# Reshaping an antibody Fv against YtxJ

The surface that this antibody covered ran along a helix near the target's C-terminus and onto the loop and strand preceding it. It mixed acidic and small polar side chains with a few hydrophobic ones. The target was the bacillithiol system redox-active protein YtxJ from Acidobacteriota, or possibly one domain of it.

Target sequence: MKAQFKEFYEVEKLEELFKASHNKPVVFFKHSMTCPISKNVLREIAEVDSEIWLMVVQDARKVSNAFAEKTGIKHESPQTVVIKDGKPIYNASHYDATASDVESVISEFEAVK

Starting heavy and light variable domains: VH: EVQLVESGGGLVQPGGSLRLSCAASGLTFNYNPMRWVRQAPGKGLEWVSLILSSDYSVYADSVKGRFIISRHNSKNILYLQMNSLRAEDTAVYFCARLIPRLKKEVWGQGTAVTVSA VL: DIQLTQSPSFLSASVGDRVTITCRASQGISKYAAWYQQKPGRAPKLLIYAASNLGSGVPSRFSGSGSGTVFTLTISSLQPEDFATYYCQQHKKFPYTFGQGTKLEIK

In silico complex, binder last:
Amino acid sequence: MKAQFKEFYEVEKLEELFKASHNKPVVFFKHSMTCPISKNVLREIAEVDSEIWLMVVQDARKVSNAFAEKTGIKHESPQTVVIKDGKPIYNASHYDATASDVESVISEFEAVK
Amino acid sequence: EVQLVESGGGLVQPGGSLRLSCAASGLTFNYNPMRWVRQAPGKGLEWVSLILSSDYSVYADSVKGRFIISRHNSKNILYLQMNSLRAEDTAVYFCARLIPRLKKEVWGQGTAVTVSA
Amino acid sequence: DIQLTQSPSFLSASVGDRVTITCRASQGISKYAAWYQQKPGRAPKLLIYAASNLGSGVPSRFSGSGSGTVFTLTISSLQPEDFATYYCQQHKKFPYTFGQGTKLEIK
Repeated sequence: MKAQFKEFYEVEKLEELFKASHNKPVVFFKHSMTCPISKNVLREIAEVDSEIWLMVVQDARKVSNAFAEKTGIKHESPQTVVIKDGKPIYNASHYDATASDVESVISEFEAVK
Repeated sequence: EVQLVESGGGLVQPGGSLRLSCAASGLTFNYNPMRWVRQAPGKGLEWVSLILSSDYSVYADSVKGRFIISRHNSKNILYLQMNSLRAEDTAVYFCARLIPRLKKEVWGQGTAVTVSA
Repeated sequence: DIQLTQSPSFLSASVGDRVTITCRASQGISKYAAWYQQKPGRAPKLLIYAASNLGSGVPSRFSGSGSGTVFTLTISSLQPEDFATYYCQQHKKFPYTFGQGTKLEIK
């Protein structure tokens, strides 16, 4: 597992992360603890060598809803979204997400290895 | 059953333009990545372009600035606008799509582009 | 760009033989290697993704292995329908480059 999962629960943090996305891509994952698909996709995404900001929908419903409103992306779980410059540049629901594509998207904006 | 059919290939002079289409059937609307891959006569495969969302696309250096990938989501059509064509762009162009849930890639049969004076 | 070099570029083998094709990347690609089969006049067919996972409908005689910079495709017992050109591709970093191909012919 290469990912550094970081949970968050507050809309203020979401705003900070969207602001930070102007500097480098920010990876979000919506997770459902009761969904077998979400567990399997989490395992796939765990191979991404990056911080991954985790919204566990059972515990973070307010921020998960705010994310959907802010991006215009229909809420689904699991859902993988990469934000750059305040905009979604990658969005995949359920098994459509692959660690390879997320790694590749992040790599487009690497300044230093 | 998922199918991809390319069209729009043909003969064009250097410096000309051509727009390729890739029509998808048997698919529900979604945002799966779609791509173009080309193969020059007697040569290997070359990745050309990928579209991840309607606003984000990536290109091989050899076509960057000349080719534009785009997608019409409601019509289920992928496009490749090819401008400032060169002889080295001569190839069969394939569109392709990964379907991760089915552990499958779907490829079209290709459309031929010939760039010749 | 990440360059992929396949070896051998050409291979002659008999039905029933075990065949191994190697793909070497110019830099680390983790497990993000795929293998394709292509017959003349046809589109490529996905065989292996993420180094070792079989694509849907791919016979179990095909297997893949490797990580980092070196990857192999193995066919455990060649069948008549396996004579084709084989390509590796990396999915680590754009552009998703292909190897130059390995043509497998009947001896």

Every structure here was predicted, and every verdict on binding was computed from those structures, not measured. Residues are numbered sequentially along each chain, without an antibody numbering scheme. Antibody residues are marked heavy or light, and each mutant was compared with the baseline, the best design up to that point.

## Heavy S53M and Y56L

Per the model, heavy S53M with Y56L probably lowered affinity sharply. In CDR-H2, heavy Ser53 had made no consistent contact, while heavy Tyr56 had rested against the target's Ile89 and Phe109. The mutant could not be placed reliably. Leucine may have covered that hydrophobic patch less well than a ring, but the longer methionine could also have been responsible.

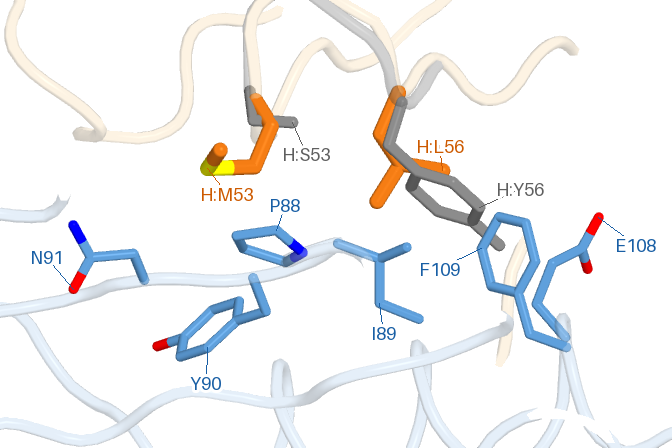
Heavy S53M and Y56L near target Ile89, Asn91 and Phe109, with old side chains gray, new ones orange and target residues blue. The close-ups each come from a single predicted structure, whose polar contacts are dashed; some don't hold up in repeat predictions, and the text doesn't count them.

## Light Y96D

I'd call light Y96D neutral for predicted binding. Light Tyr96, in CDR-L3, had hydrogen-bonded to the target's Asp101 and Ser104 and leaned on the latter, whereas aspartate only grazed Ser104. Light His91 also lost its backbone hydrogen bond to target Ser100.

Gains elsewhere may have compensated: heavy Asn32 bonded to the backbone of target Asp96, and heavy Pro33 and Leu52 settled against target Asp101 and Val105, respectively. The baseline kept its tyrosine.

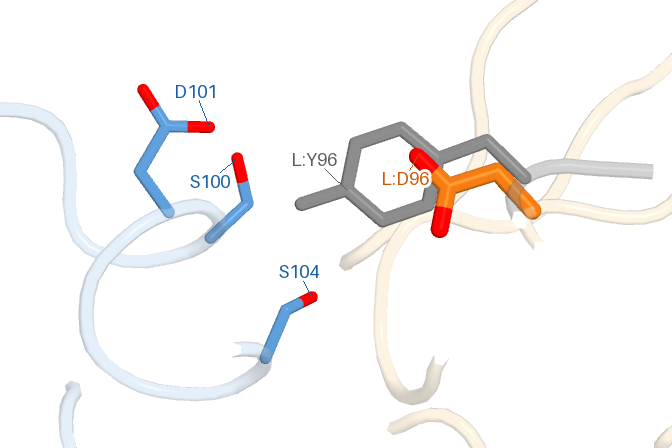
Light Y96D beside target Ser100, Asp101 and Ser104.

## Light K93G

Given light K93G, predicted binding dropped steeply. Light Lys93 had only brushed the target's Ser104 and Ser107, and the mutant had no dependable docking arrangement. Such faint contacts do not explain the loss. Glycine allows more backbone freedom, so it may have loosened CDR-L3 between light Lys92 and Phe94, which both gripped the helix.

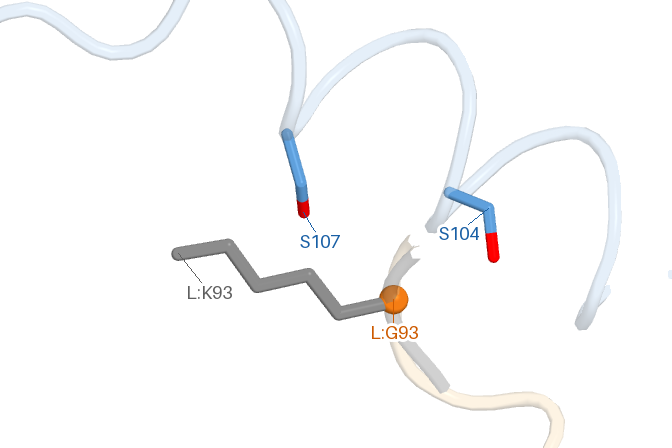
Light K93G laid onto the baseline pose, near target Ser104 and Ser107.

## Light F94I

The light F94I mutant's modelled engagement with the target faded badly. Light Phe94 had lain across the target's Ser104, Val105 and Glu108, and with isoleucine the complex became uncertain. Since both residues are hydrophobic, shape probably mattered: a flat ring can span a helical turn that a shorter, branched side chain covers poorly.

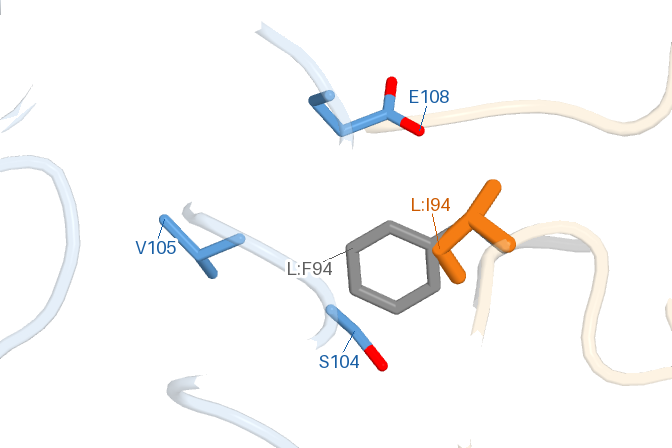
Light F94I laid onto the baseline pose, against target Ser104, Val105 and Glu108.

## Heavy R101Q

With heavy R101Q, affinity was expected to fall a long way. Heavy Arg101, in CDR-H3, had packed against the target's Tyr95, and no convincing complex emerged with glutamine. Arginine offers reach and a flat, positive tip, which suit an aromatic ring next to an acid such as target Asp96. Losing either feature could have mattered.

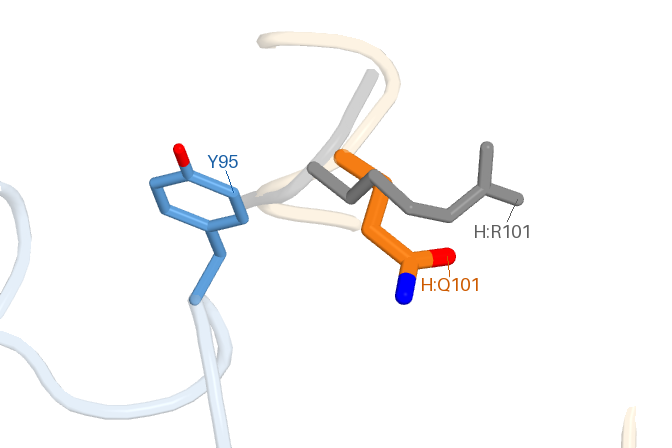
Heavy R101Q laid onto the baseline pose, beside target Tyr95.

## Light Y32W and K93Q

According to the model, light Y32W with K93Q probably weakened affinity greatly. Light Tyr32, in CDR-L1, had nestled against the target's Ala99, Ser100 and Glu103, while light Lys93 had skimmed Ser104 and Ser107. The mutant's position was unresolved. Tryptophan may have been too large, but this was another unfavorable mutant lacking light Lys93, so neither replacement could be singled out.

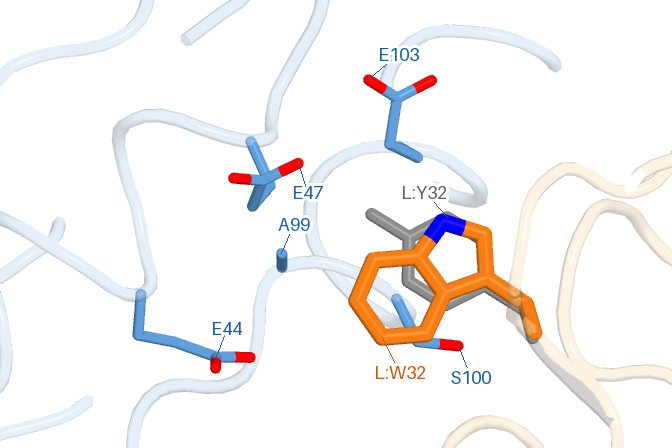
Light Y32W laid onto the baseline pose, near target Glu47, Ala99, Ser100 and Glu103.

## Heavy Y56Q and light F94V

I'd rate heavy Y56Q with light F94V a major loser for predicted binding. It removed the heavy-chain ring on target Ile89 and Phe109 and the light-chain ring on target Ser104, Val105 and Glu108, leaving no trustworthy pose. Polar glutamine and small valine were plausibly poor substitutes for broad aromatic faces, although their shares of the loss were unknown.

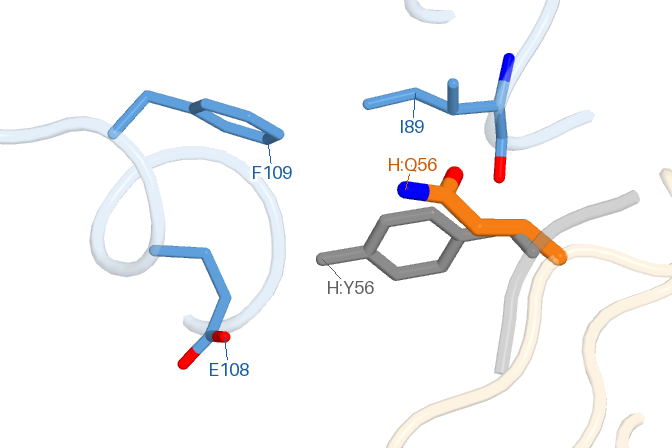
Heavy Y56Q laid onto the baseline pose, near target Ile89, Glu108 and Phe109.

## Heavy V58G and light S30G

Modelled binding fell sharply given heavy V58G and light S30G. Heavy Val58 in CDR-H2 had just reached the target's Glu108, and light Ser30 in CDR-L1 had just reached its Lys2. The mutant did not dock convincingly, which these marginal contacts cannot explain. Added flexibility from either glycine was one possible cause.

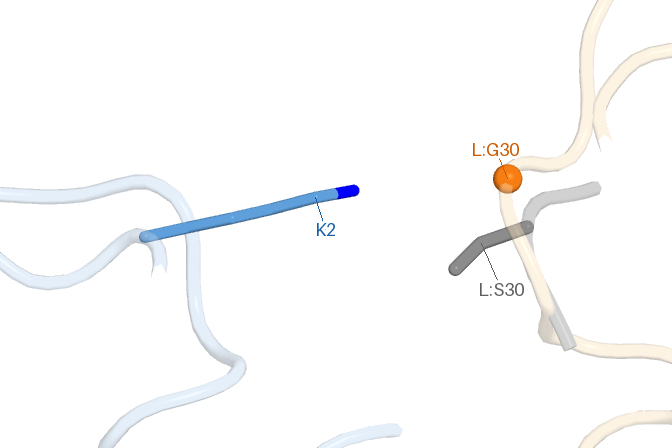
Light S30G near target Lys2.

## Heavy P33Q

The heavy P33Q mutant's predicted engagement intensified greatly. Heavy Pro33, in CDR-H1, had only grazed the target's Asp101, whereas glutamine hydrogen-bonded to it. Proline has no donor to offer a carboxylate, so supplying an amide within reach probably accounted for the gain. This mutant became the baseline.

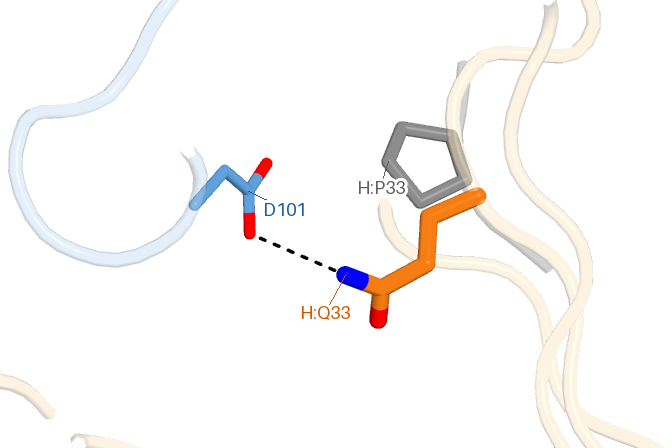
Heavy P33Q beside target Asp101.

## Heavy Y31G

With heavy Y31G added, affinity was expected to rise. Heavy Tyr31, also in CDR-H1, had made no lasting contact, and glycine made only a faint one with the target's Asp96. That hardly explains the gain, though removing an idle, bulky ring may have let the loop sit more comfortably. The replacement joined heavy Gln33 in the baseline.

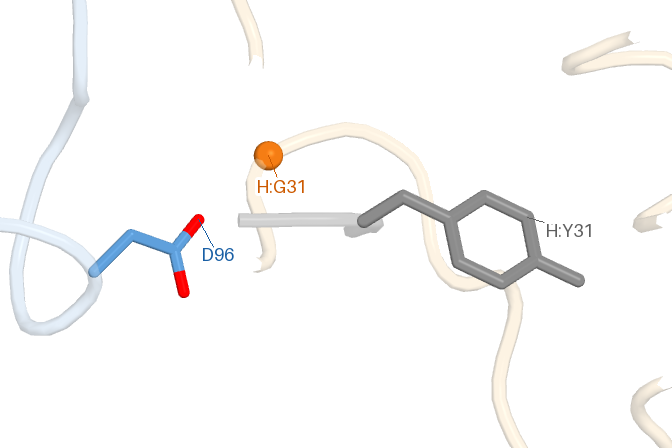
Heavy Y31G near target Asp96, with the old binder laid onto the new pose.

## Heavy G31S

Per the model, heavy G31S probably left affinity unchanged. Where glycine had grazed the target's Asp96, serine packed against it and formed a hydrogen bond. An exposed hydrogen bond often gains little because it replaces one to water. Small size therefore seemed to matter more here than polarity, and the baseline kept glycine.

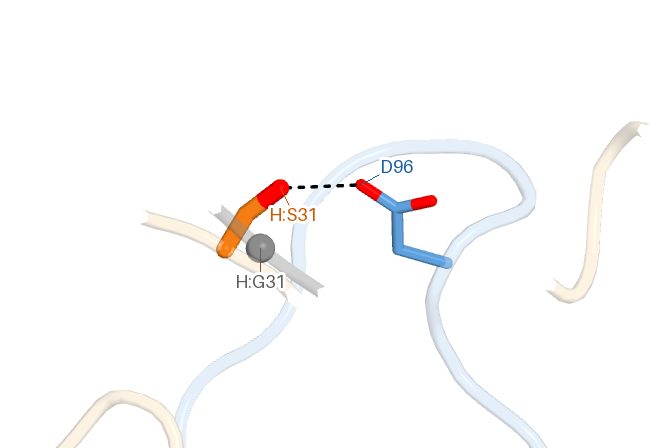
Heavy G31S beside target Asp96.

## Heavy S53G

I'd call heavy S53G a draw for predicted binding. In the current baseline, heavy Ser53 had acquired a hydrogen bond to the backbone of target Asn91, and glycine retained only a glancing contact. That bond apparently contributed little. Serine stayed.

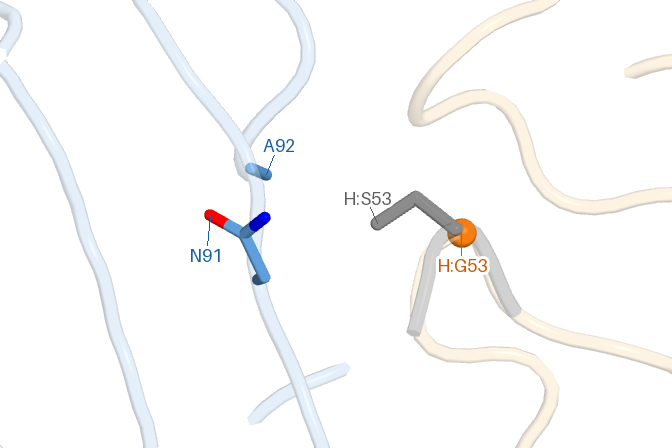
Heavy S53G near target Asn91 and Ala92.

## Heavy S57A and light S30N

Given heavy S57A and light S30N, computed binding stayed level. Neither serine nor alanine at heavy 57, in CDR-H2, engaged the target consistently, and light Asn30 brushed target Lys2 just as serine had. These modest changes left the contacts much as they were, and neither was kept.

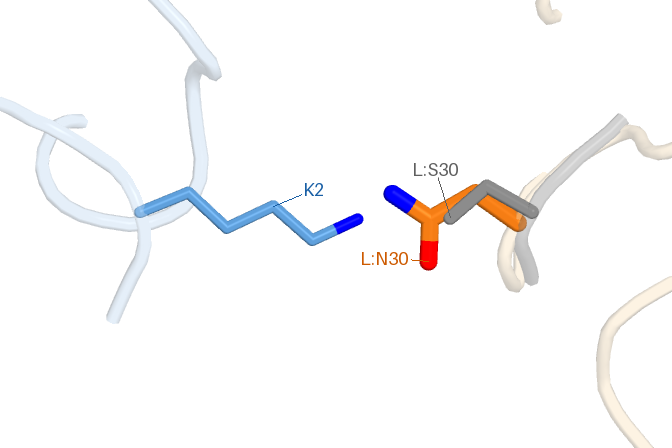
Light S30N near target Lys2.

## Heavy L98K and light K92R

The mutant carrying heavy L98K and light K92R was predicted to engage the target more strongly. Heavy Leu98, in CDR-H3, had lacked a regular partner, but lysine hydrogen-bonded to target Thr98 and formed a salt bridge with target Asp101. Light Arg92 preserved the lysine's salt bridge to target Glu103 and backbone hydrogen bond to Ser104, while adding packing on Glu103 and a hydrogen bond to Ser107.

Elsewhere, heavy Arg101 gained a salt bridge to target Asp96, and light Lys93 lost the packing it had by then made on target Ser107. Better pairing with the target's acids was the likely benefit, but neither replacement was tested alone. Both entered the baseline.

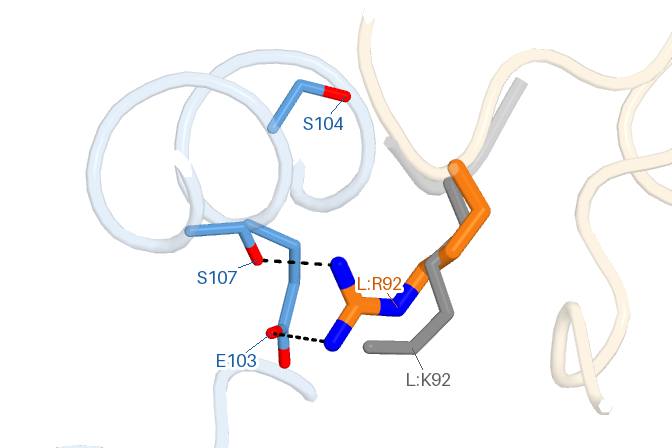
Light K92R beside target Glu103, Ser104 and Ser107.

## Heavy S57A

With heavy S57A on its own, affinity was expected to hold steady. Again, neither side chain made a persistent contact, suggesting that the hydroxyl was dispensable. The baseline was unchanged.

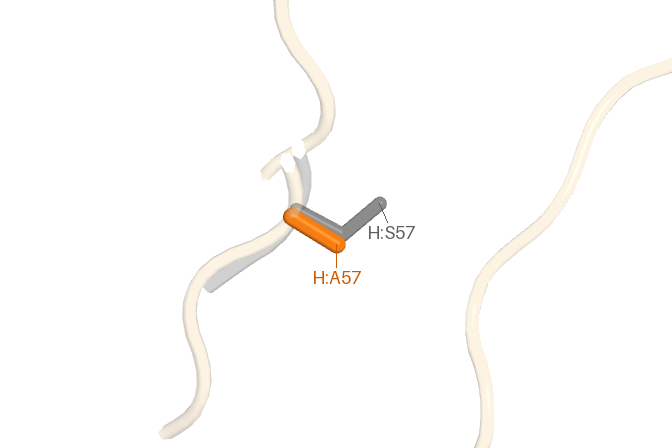
Heavy S57A, with no target residue close enough to be drawn.

## The resulting design

The best design carried heavy Y31G, P33Q and L98K with light K92R. Its predicted binding was far better than the starting antibody's, and its interface was modelled with confidence.

Final sequences: VH: EVQLVESGGGLVQPGGSLRLSCAASGLTFNGNQMRWVRQAPGKGLEWVSLILSSDYSVYADSVKGRFIISRHNSKNILYLQMNSLRAEDTAVYFCARKIPRLKKEVWGQGTAVTVSA VL: DIQLTQSPSFLSASVGDRVTITCRASQGISKYAAWYQQKPGRAPKLLIYAASNLGSGVPSRFSGSGSGTVFTLTISSLQPEDFATYYCQQHRKFPYTFGQGTKLEIK

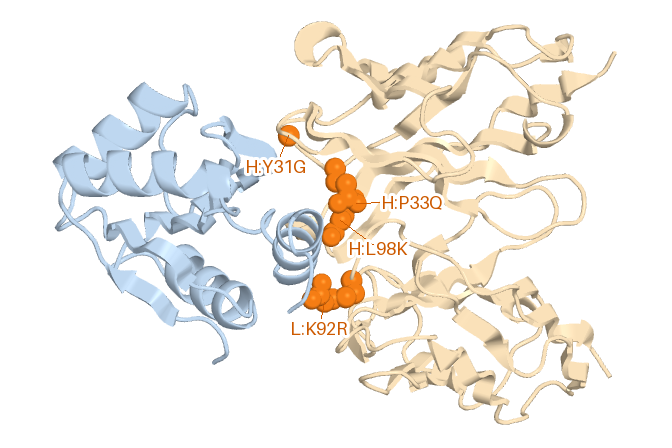
The whole final complex, with the target pale blue, the binder pale orange and side chains that differ from the start as orange spheres.

## What this target wants from a binder

The predictions favored hydrogen-bond donors and positive charges facing the target's acids. Heavy Gln33, the largest gain from a single replacement, met target Asp101, as did heavy Lys98. Light Arg92 paired with target Glu103, and heavy Arg101 with target Asp96 while resting on Tyr95.

They also favored keeping an aromatic ring at light 94, over target Ser104, Val105 and Glu108. With less certainty, since they were changed only in pairs, the same went for heavy Tyr56 on target Ile89 and Phe109, and light Tyr32 on target Ser100. Heavy 31 did best with a small residue, either glycine or serine. Light 96 and heavy 53 tolerated losing hydrogen bonds, and heavy 57 accepted alanine.

The changes to avoid, as modelled, were trading light Phe94 or heavy Tyr56 for smaller side chains, replacing heavy Arg101 with glutamine, and putting glycine at light 93 or at both heavy 58 and light 30, however slight those residues' contacts looked.